# Nanobody recognition of a TMhelix containing protein

The surface that the nanobody covered on its target, a TMhelix containing protein, consisted of several loops and the strands beside them. It offered tyrosine rings, aliphatic side chains, acidic groups and exposed backbone. All structures and binding outcomes described here were computed, and none was measured in an assay.

Target sequence: MKTFEDLVMKPHLIGNGVMSRISFSNGYGVSVVMFNGSYGYEDGLFELAILKGDDICYSTGITSDVIGYLSPNDVSDIMRRVQLL

Starting nanobody: QLQLVETGGGLVKPGGSLRLSCVVSGFTIGGRSWAWVRQAPGKELEWVSSINDEEGKTYYEDSVKGRFTISTDNAKNTLYLQMSSLKPEDTAVYYCALRALDPGTLGYWGQGTQVTVSS

In silico complex, binder last:
Amino acid sequence: MKTFEDLVMKPHLIGNGVMSRISFSNGYGVSVVMFNGSYGYEDGLFELAILKGDDICYSTGITSDVIGYLSPNDVSDIMRRVQLL
Amino acid sequence: QLQLVETGGGLVKPGGSLRLSCVVSGFTIGGRSWAWVRQAPGKELEWVSSINDEEGKTYYEDSVKGRFTISTDNAKNTLYLQMSSLKPEDTAVYYCALRALDPGTLGYWGQGTQVTVSS
Repeated sequence: MKTFEDLVMKPHLIGNGVMSRISFSNGYGVSVVMFNGSYGYEDGLFELAILKGDDICYSTGITSDVIGYLSPNDVSDIMRRVQLL
Repeated sequence: QLQLVETGGGLVKPGGSLRLSCVVSGFTIGGRSWAWVRQAPGKELEWVSSINDEEGKTYYEDSVKGRFTISTDNAKNTLYLQMSSLKPEDTAVYYCALRALDPGTLGYWGQGTQVTVSS
């Protein structure tokens, strides 16, 4: 199972932020960000969106929107759930 | 396909006001988070404001708090940014976006509308 440690953080286009995108073998993936304006940025926490291919996916039942205020462990937990879809 | 079209930019004097509109097609605005971002000439993209439509919560970058108001009209599927007390530092191209995506997916950003604040 891929987890937070498998994310490769790259510079985000907005401010001094970071971003990572990773795909899973089931065709889903996640976009994980922390930039000035993301949910939880002031607390050093991450925001995650679920992807299907290159597009945001809102239909998994895991999220209806993006999810903010995530610790690295919270990101890993969501990544595991997405990989089991 | 999600499409975003920004309008309402223009030239305005310091202290003036503008309202930006972002018409969304391909998605309904309701239940989603949306954002305005801007880029001044020669500078990095800067987050301006976000709205979490499901919770009815709004968020603002410190330099625009009290001057800018983000809102939605779900019947028109339109996102707004009401800008007041404009300053030369607000000069930028303004983009609306589906909130918090990595910017590598250009289909989640509009083409932008120019706001110029000149004394």

Residues are numbered sequentially along each chain, not by an antibody scheme. In the nanobody's first binding loop, CDR1, Phe27 and Arg32 lay against target Tyr58, while Ser33 engaged target Tyr39 and Asp65. Tyr59 of CDR2 also met target Tyr39. CDR3 reached from target His12 to Ile56, and framework residues Leu45 and Trp47 covered the region around target Ile14. Each design made one substitution in the current lead, the best design up to that point.

## CDR1 and CDR2 at the target's loops

The first design changed binder glycine 31 to lysine. The glycine had only grazed target Ser64 and Asp65. Predicted binding was about the same, and the substitution was not kept. The lysine stayed just as peripheral, so its positive charge apparently gained little from the nearby aspartate.

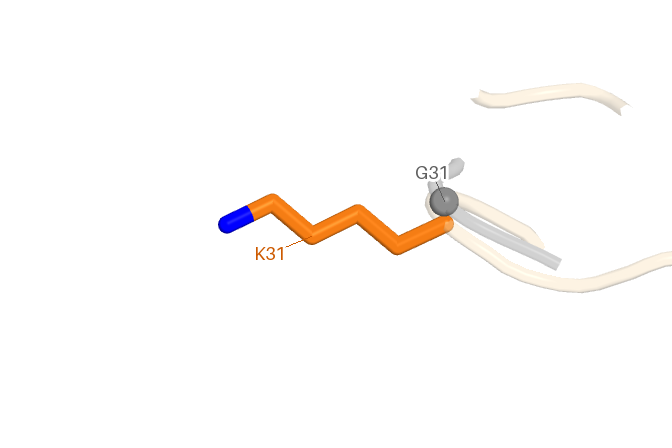
Glycine 31 to lysine, with the old residue in gray and the new in orange; target residues, blue in close-ups, were too distant to be drawn here. These views use one predicted model apiece and draw its polar contacts as dashes; some don't hold up in repeat predictions, and the text doesn't count them.

In CDR2, serine 50, which made marginal contact with target Gly37, was changed to lysine. By the model, this design was far less likely to bind. It could not be placed reliably on the target, so the cause was uncertain, although a long, charged side chain may not have fitted where the small serine sat.

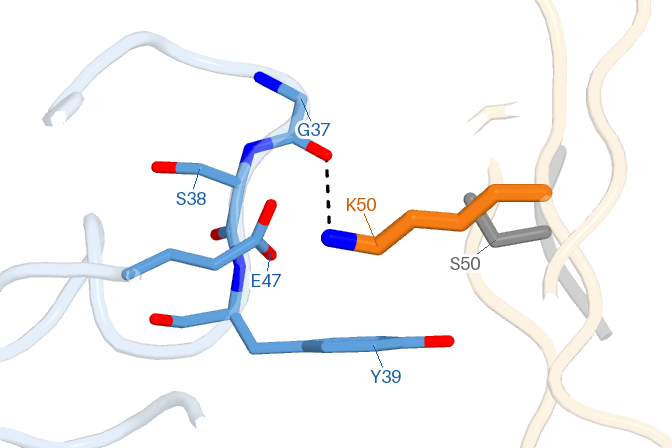
Serine 50 to lysine, with target Gly37, Ser38, Tyr39 and Glu47.

Changing binder arginine 32 to tryptophan replaced a flexible side chain that rested on target Tyr58. The result was a poorer predicted binder with no dependable bound arrangement, and the starting design remained the current lead. Aromatic rings can stack, but the rigid indole may have been too bulky to do so here.

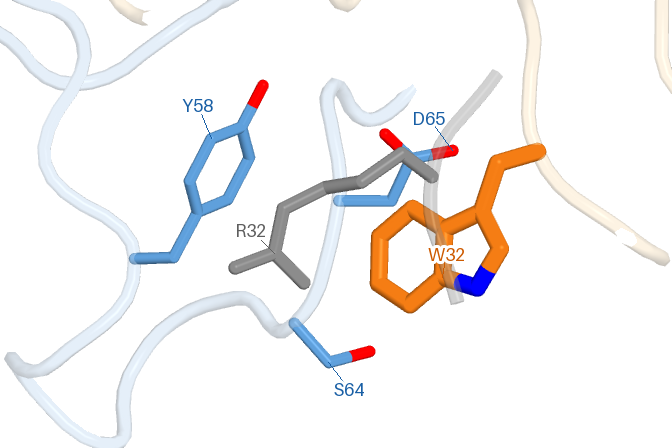
Arginine 32 to tryptophan, with target Tyr58, Ser64 and Asp65.

## CDR3 beside target Asp54 to Tyr58

Binder threonine 105, in faint contact with target Arg21 and Asp54, was changed to serine. The design was about as likely to bind as the current lead, by the model. The serine formed a hydrogen bond to the backbone of target Asp54, while binder Arg99 lost its packing against target Ser38. The gain and loss may have offset each other, or both may have been minor.

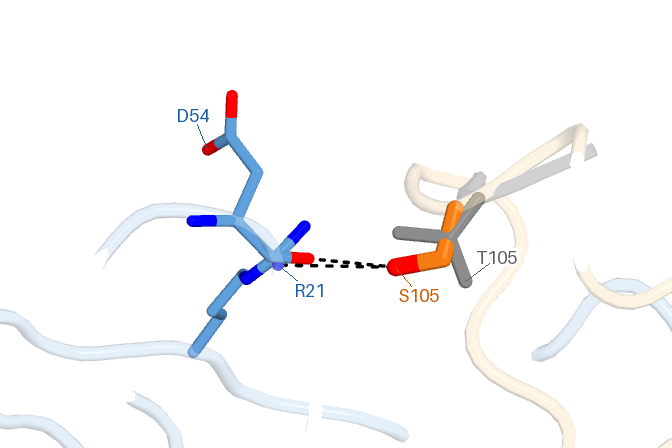
Threonine 105 to serine, with target Arg21 and Asp54.

The next design changed binder tyrosine 108, a hydrogen-bond partner of target Asp55, to isoleucine. Predicted binding held level. The isoleucine had no persistent contact with the target, but binder Glu54 gained a hydrogen bond to target Ser64. In this setting, the tyrosine's bond seemed either dispensable or compensated.

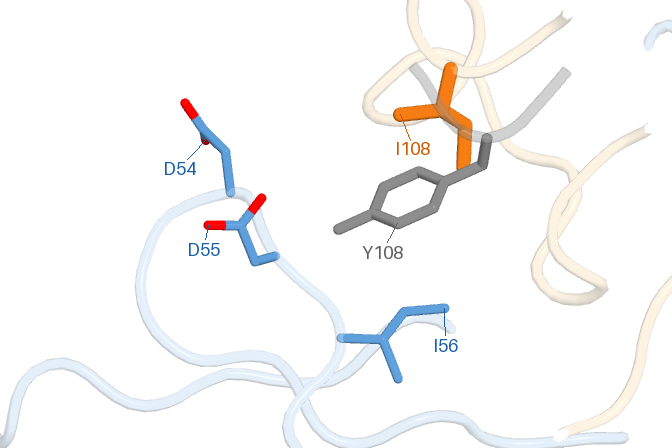
Tyrosine 108 to isoleucine, with target Asp54, Asp55 and Ile56.

Binder leucine 98, which leaned on target Ile56, was changed to isoleucine. This made neither a better nor a poorer predicted binder. The new side chain met target Tyr58 instead, probably trading one nonpolar contact for another of similar value. None of these CDR3 substitutions was carried forward.

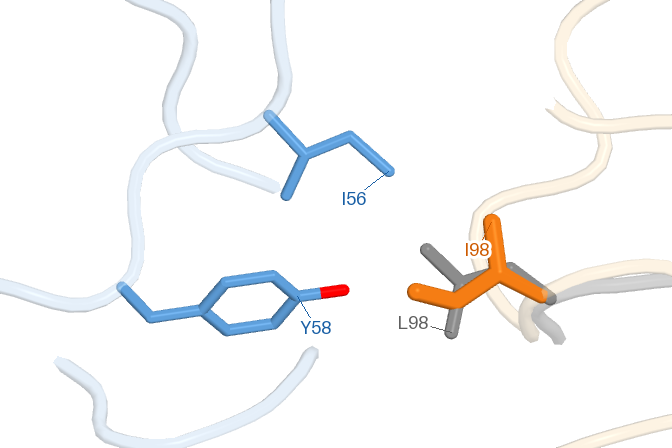
Leucine 98 to isoleucine, with target Ile56 and Tyr58.

## Charged positions in CDR1 and CDR3

Binder arginine 32, still lying against target Tyr58, was changed to lysine. This design was predicted to bind more tightly and became the current lead. The lysine kept the ring contact and added a hydrogen bond to the backbone of target Ser64, although binder Arg99 lost contact with target Ser38. Lysine's length plausibly let its hydrocarbon stem cover the ring while its amino group reached a backbone carbonyl.

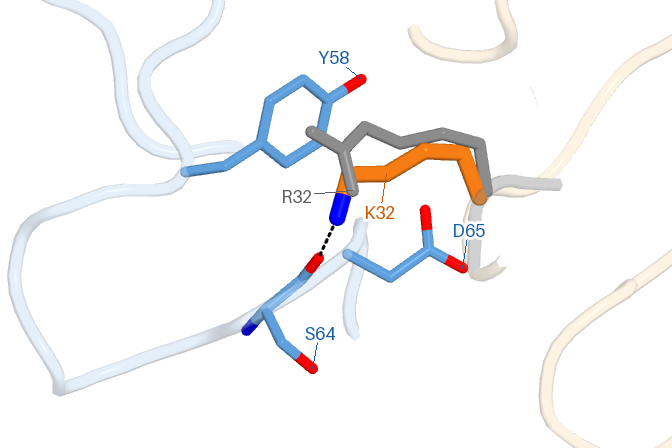
Arginine 32 to lysine, with target Tyr58, Ser64 and Asp65.

In the current lead, binder aspartate 102 lay against target Arg21 and hydrogen-bonded to target Ser31. Changing it to isoleucine left predicted binding essentially unchanged, and the aspartate was retained. The isoleucine merely brushed target His12, Ile14 and Phe35, while binder Arg99 regained target Ser38. The aspartate's contacts therefore seemed to offer little net advantage.

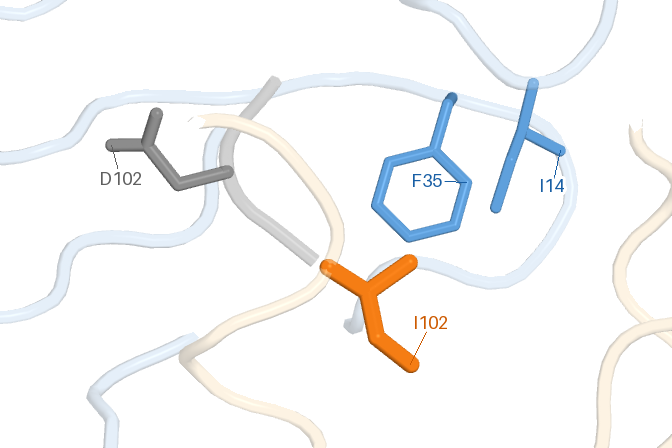
Aspartate 102 to isoleucine, with the old binder laid onto the new pose beside target Ile14 and Phe35.

Binder lysine 32, which touched target Tyr58 and bonded to the Ser64 backbone, was then changed to leucine. The design was predicted to bind more weakly and was set aside. Leucine preserved the ring contact but had no polar tip for the backbone, the likely source of the loss. A contact gained between binder Leu45 and target Ile14 did not make up the difference.

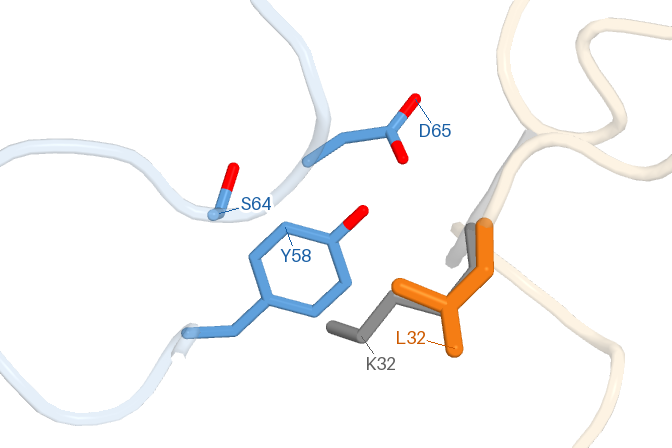
Lysine 32 to leucine, with target Tyr58, Ser64 and Asp65.

## Around target Tyr39, Ile56 and Tyr58

Arginine 99 of CDR3 was changed to methionine. The arginine had formed a salt bridge with target Glu47, hydrogen-bonded to the backbone of target Gly37 and rested on target Tyr39. A better predicted binder resulted, and it became the current lead, carrying Lys32 and Met99. The methionine lay against target Tyr39 and Val66, and binder Leu101 gained contact with target Ile14. Charged groups pay a price for leaving water, and the arginine's polar bonds may have yielded less overall than a flexible, nonpolar chain did here.

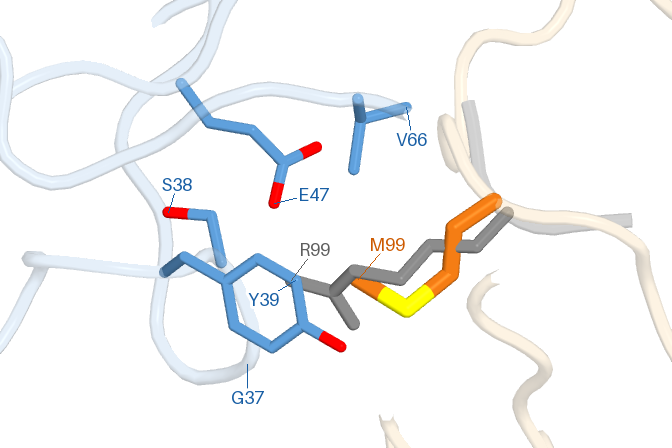
Arginine 99 to methionine, with target Gly37, Ser38, Tyr39, Glu47 and Val66.

Binder tyrosine 108 was next changed to methionine. In the current lead, the tyrosine hydrogen-bonded to target Asp55 and to the backbone of target Ile56, and also lay against that isoleucine. Predicted binding was much weaker, with no trustworthy model of the complex, so the tyrosine stayed. Isoleucine had been tolerated here, but in an earlier lead where the tyrosine was less engaged. The cost of replacing it may thus have depended on the surrounding sequence, although a difference between the two replacements could not be excluded.

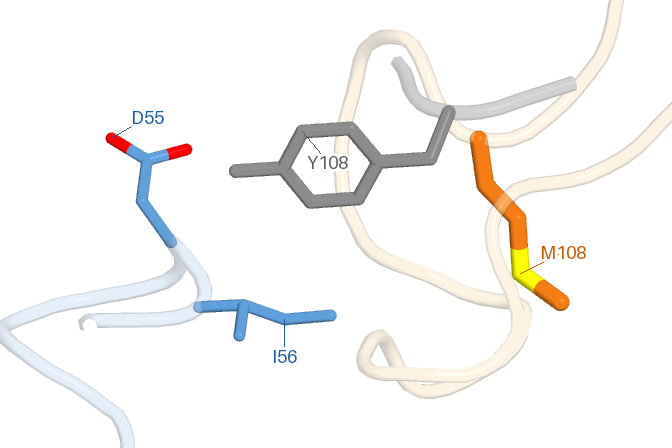
Tyrosine 108 to methionine, with the variant laid onto the earlier design's pose beside target Asp55 and Ile56.

Another design changed binder lysine 32 to histidine, at the contact with target Tyr58 and the Ser64 backbone. It was a far poorer predicted binder and was dropped. Its position on the target was unresolved, but a short, mostly uncharged ring would probably have struggled to reproduce the lysine's reach.

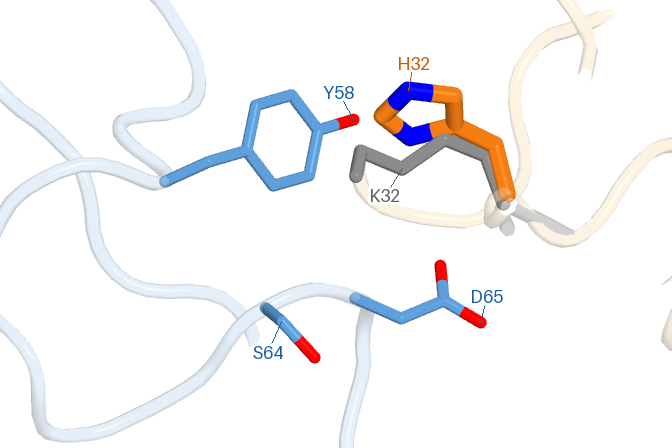
Lysine 32 to histidine, with the variant laid onto the earlier design's pose beside target Tyr58, Ser64 and Asp65.

## Along target Ser64 to Val66

Alanine 100 of CDR3, which sat loosely among target Glu47, Ala49, Ile56 and Val66, was changed to proline. By the model, this design was more likely to bind, and Pro100 joined Lys32 and Met99 in the current lead. The proline ring settled against target Ala49 and Val66. It probably filled space that the alanine's methyl group had left open, and its restricted backbone may also have steadied the loop.

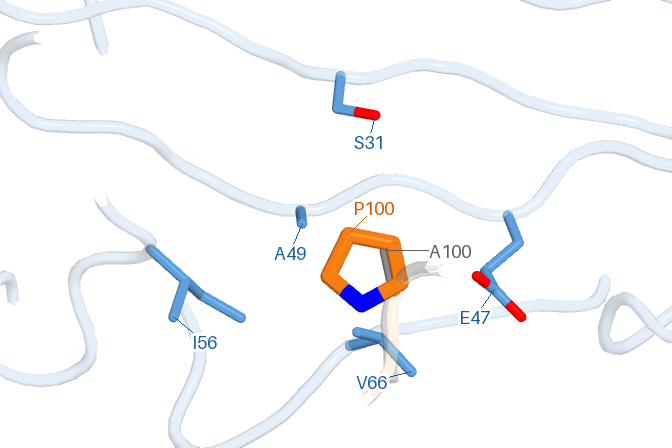
Alanine 100 to proline, with target Ser31, Glu47, Ala49, Ile56 and Val66.

Binder lysine 32, still spanning target Tyr58 and the Ser64 backbone, was changed to methionine. The design was predicted to bind more weakly, and the lysine was kept. Methionine held the ring contact without the hydrogen bond, and binder Phe27 came away from target Tyr58. Elsewhere, binder Leu98 and Pro100 gained contact with target Ile56, and the backbone of binder Met99 bonded to target Tyr58. Because methionine approximates lysine's shape, the decline despite these gains again suggested that the amino group mattered.

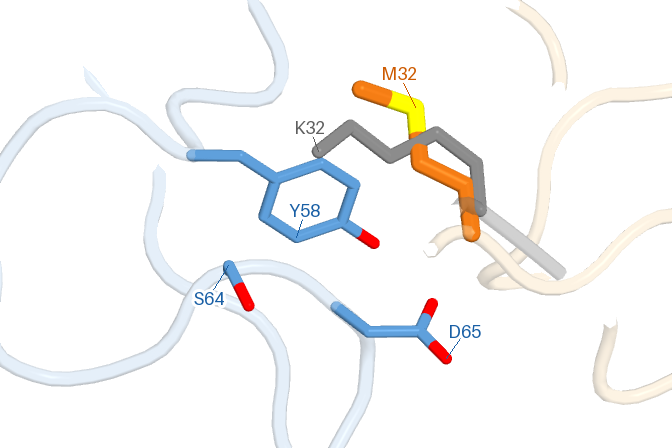
Lysine 32 to methionine, with target Tyr58, Ser64 and Asp65.

The adjacent binder residue, serine 33, was changed to glutamate. The serine had nestled against target Tyr39 and hydrogen-bonded to it and to target Asp65, which also bonded to the serine's backbone. The model made this design far less likely to bind, and it was not kept. No reliable complex emerged, but glutamate presumably crowded a close-fitting polar site and brought a negative charge up to the aspartate.

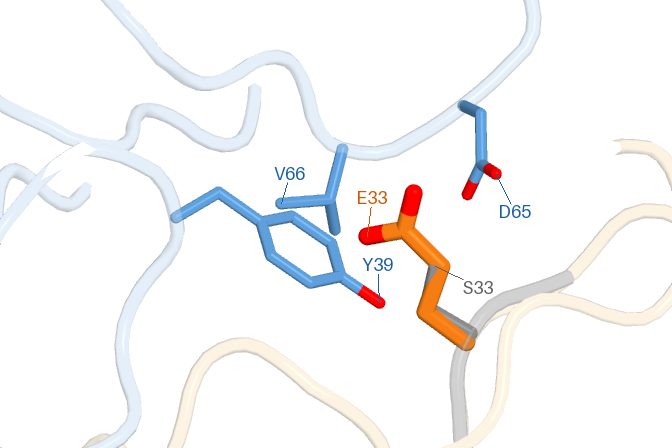
Serine 33 to glutamate, with target Tyr39, Asp65 and Val66.

## The rings of target Phe35 and Tyr39

Leucine 101 of CDR3 was changed to phenylalanine. The leucine had covered target Ile14 and Phe35, with its backbone hydrogen-bonded to target His12. The two designs were comparable predicted binders, and the leucine stayed. Phenylalanine preserved those interactions and added packing against His12, which suggested that the site had room for a larger nonpolar group without rewarding it.

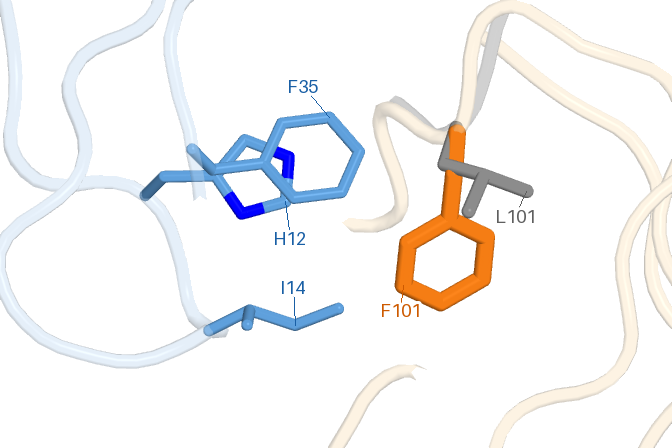
Leucine 101 to phenylalanine, with target His12, Ile14 and Phe35.

Asparagine 52 of CDR2, at the fringe of target Tyr39 and Asp65, was changed to methionine. Predicted binding scarcely moved, and the current lead stood. The methionine did settle against target Tyr39, and the contacts did not explain why this brought no benefit.

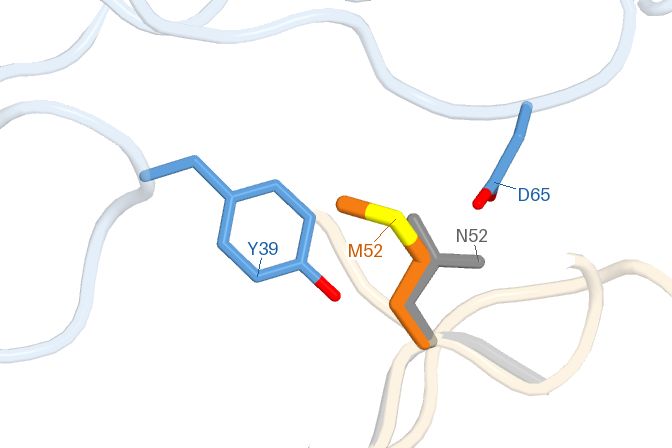
Asparagine 52 to methionine, with target Tyr39 and Asp65.

## The interface as a whole

The best design overall combined arginine 32 to lysine, arginine 99 to methionine and alanine 100 to proline. It was a far better predicted binder than the starting nanobody, and its interface was modelled with confidence.

Final nanobody: QLQLVETGGGLVKPGGSLRLSCVVSGFTIGGKSWAWVRQAPGKELEWVSSINDEEGKTYYEDSVKGRFTISTDNAKNTLYLQMSSLKPEDTAVYYCALMPLDPGTLGYWGQGTQVTVSS

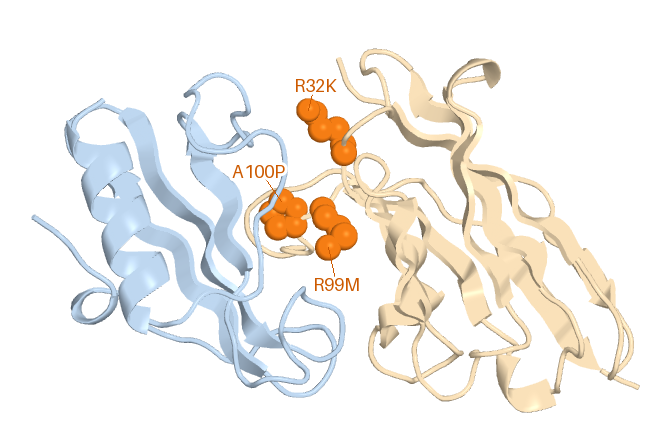
The whole final complex, with the target in pale blue, the binder in pale orange and the side chains that differ from the start as orange spheres.

The predictions favored a binder with precise polar contacts in CDR1. At binder position 32 they preferred lysine, which joined Phe27 on target Tyr58 and also reached the target's Ser64 backbone. At position 33 they favored the small, hydrogen-bonding serine beside target Tyr39 and Asp65.

In CDR3 the preference was for nonpolar fit: methionine at 99 against target Tyr39 and Val66, proline at 100 against target Ala49 and Val66, and leucine or phenylalanine at 101 over target Ile14 and Phe35. Around this core, binder Tyr59 met target Tyr39, binder Pro103 met target Leu13, and binder Thr105 bonded to target Arg21. From the framework, Leu45 and Trp109 covered target Ile14, and Trp47 covered target Asn36 and Gly37, although these positions were never varied.

The substitutions tried at binder positions 31, 52, 98, 102 and 105 made little predicted difference. The predictions argued against aromatic or purely nonpolar side chains at 32, glutamate at 33 and lysine at 50. They also disfavored methionine at 108 in a lead where the tyrosine was closely engaged, though that tyrosine was not among the final design's main contacts.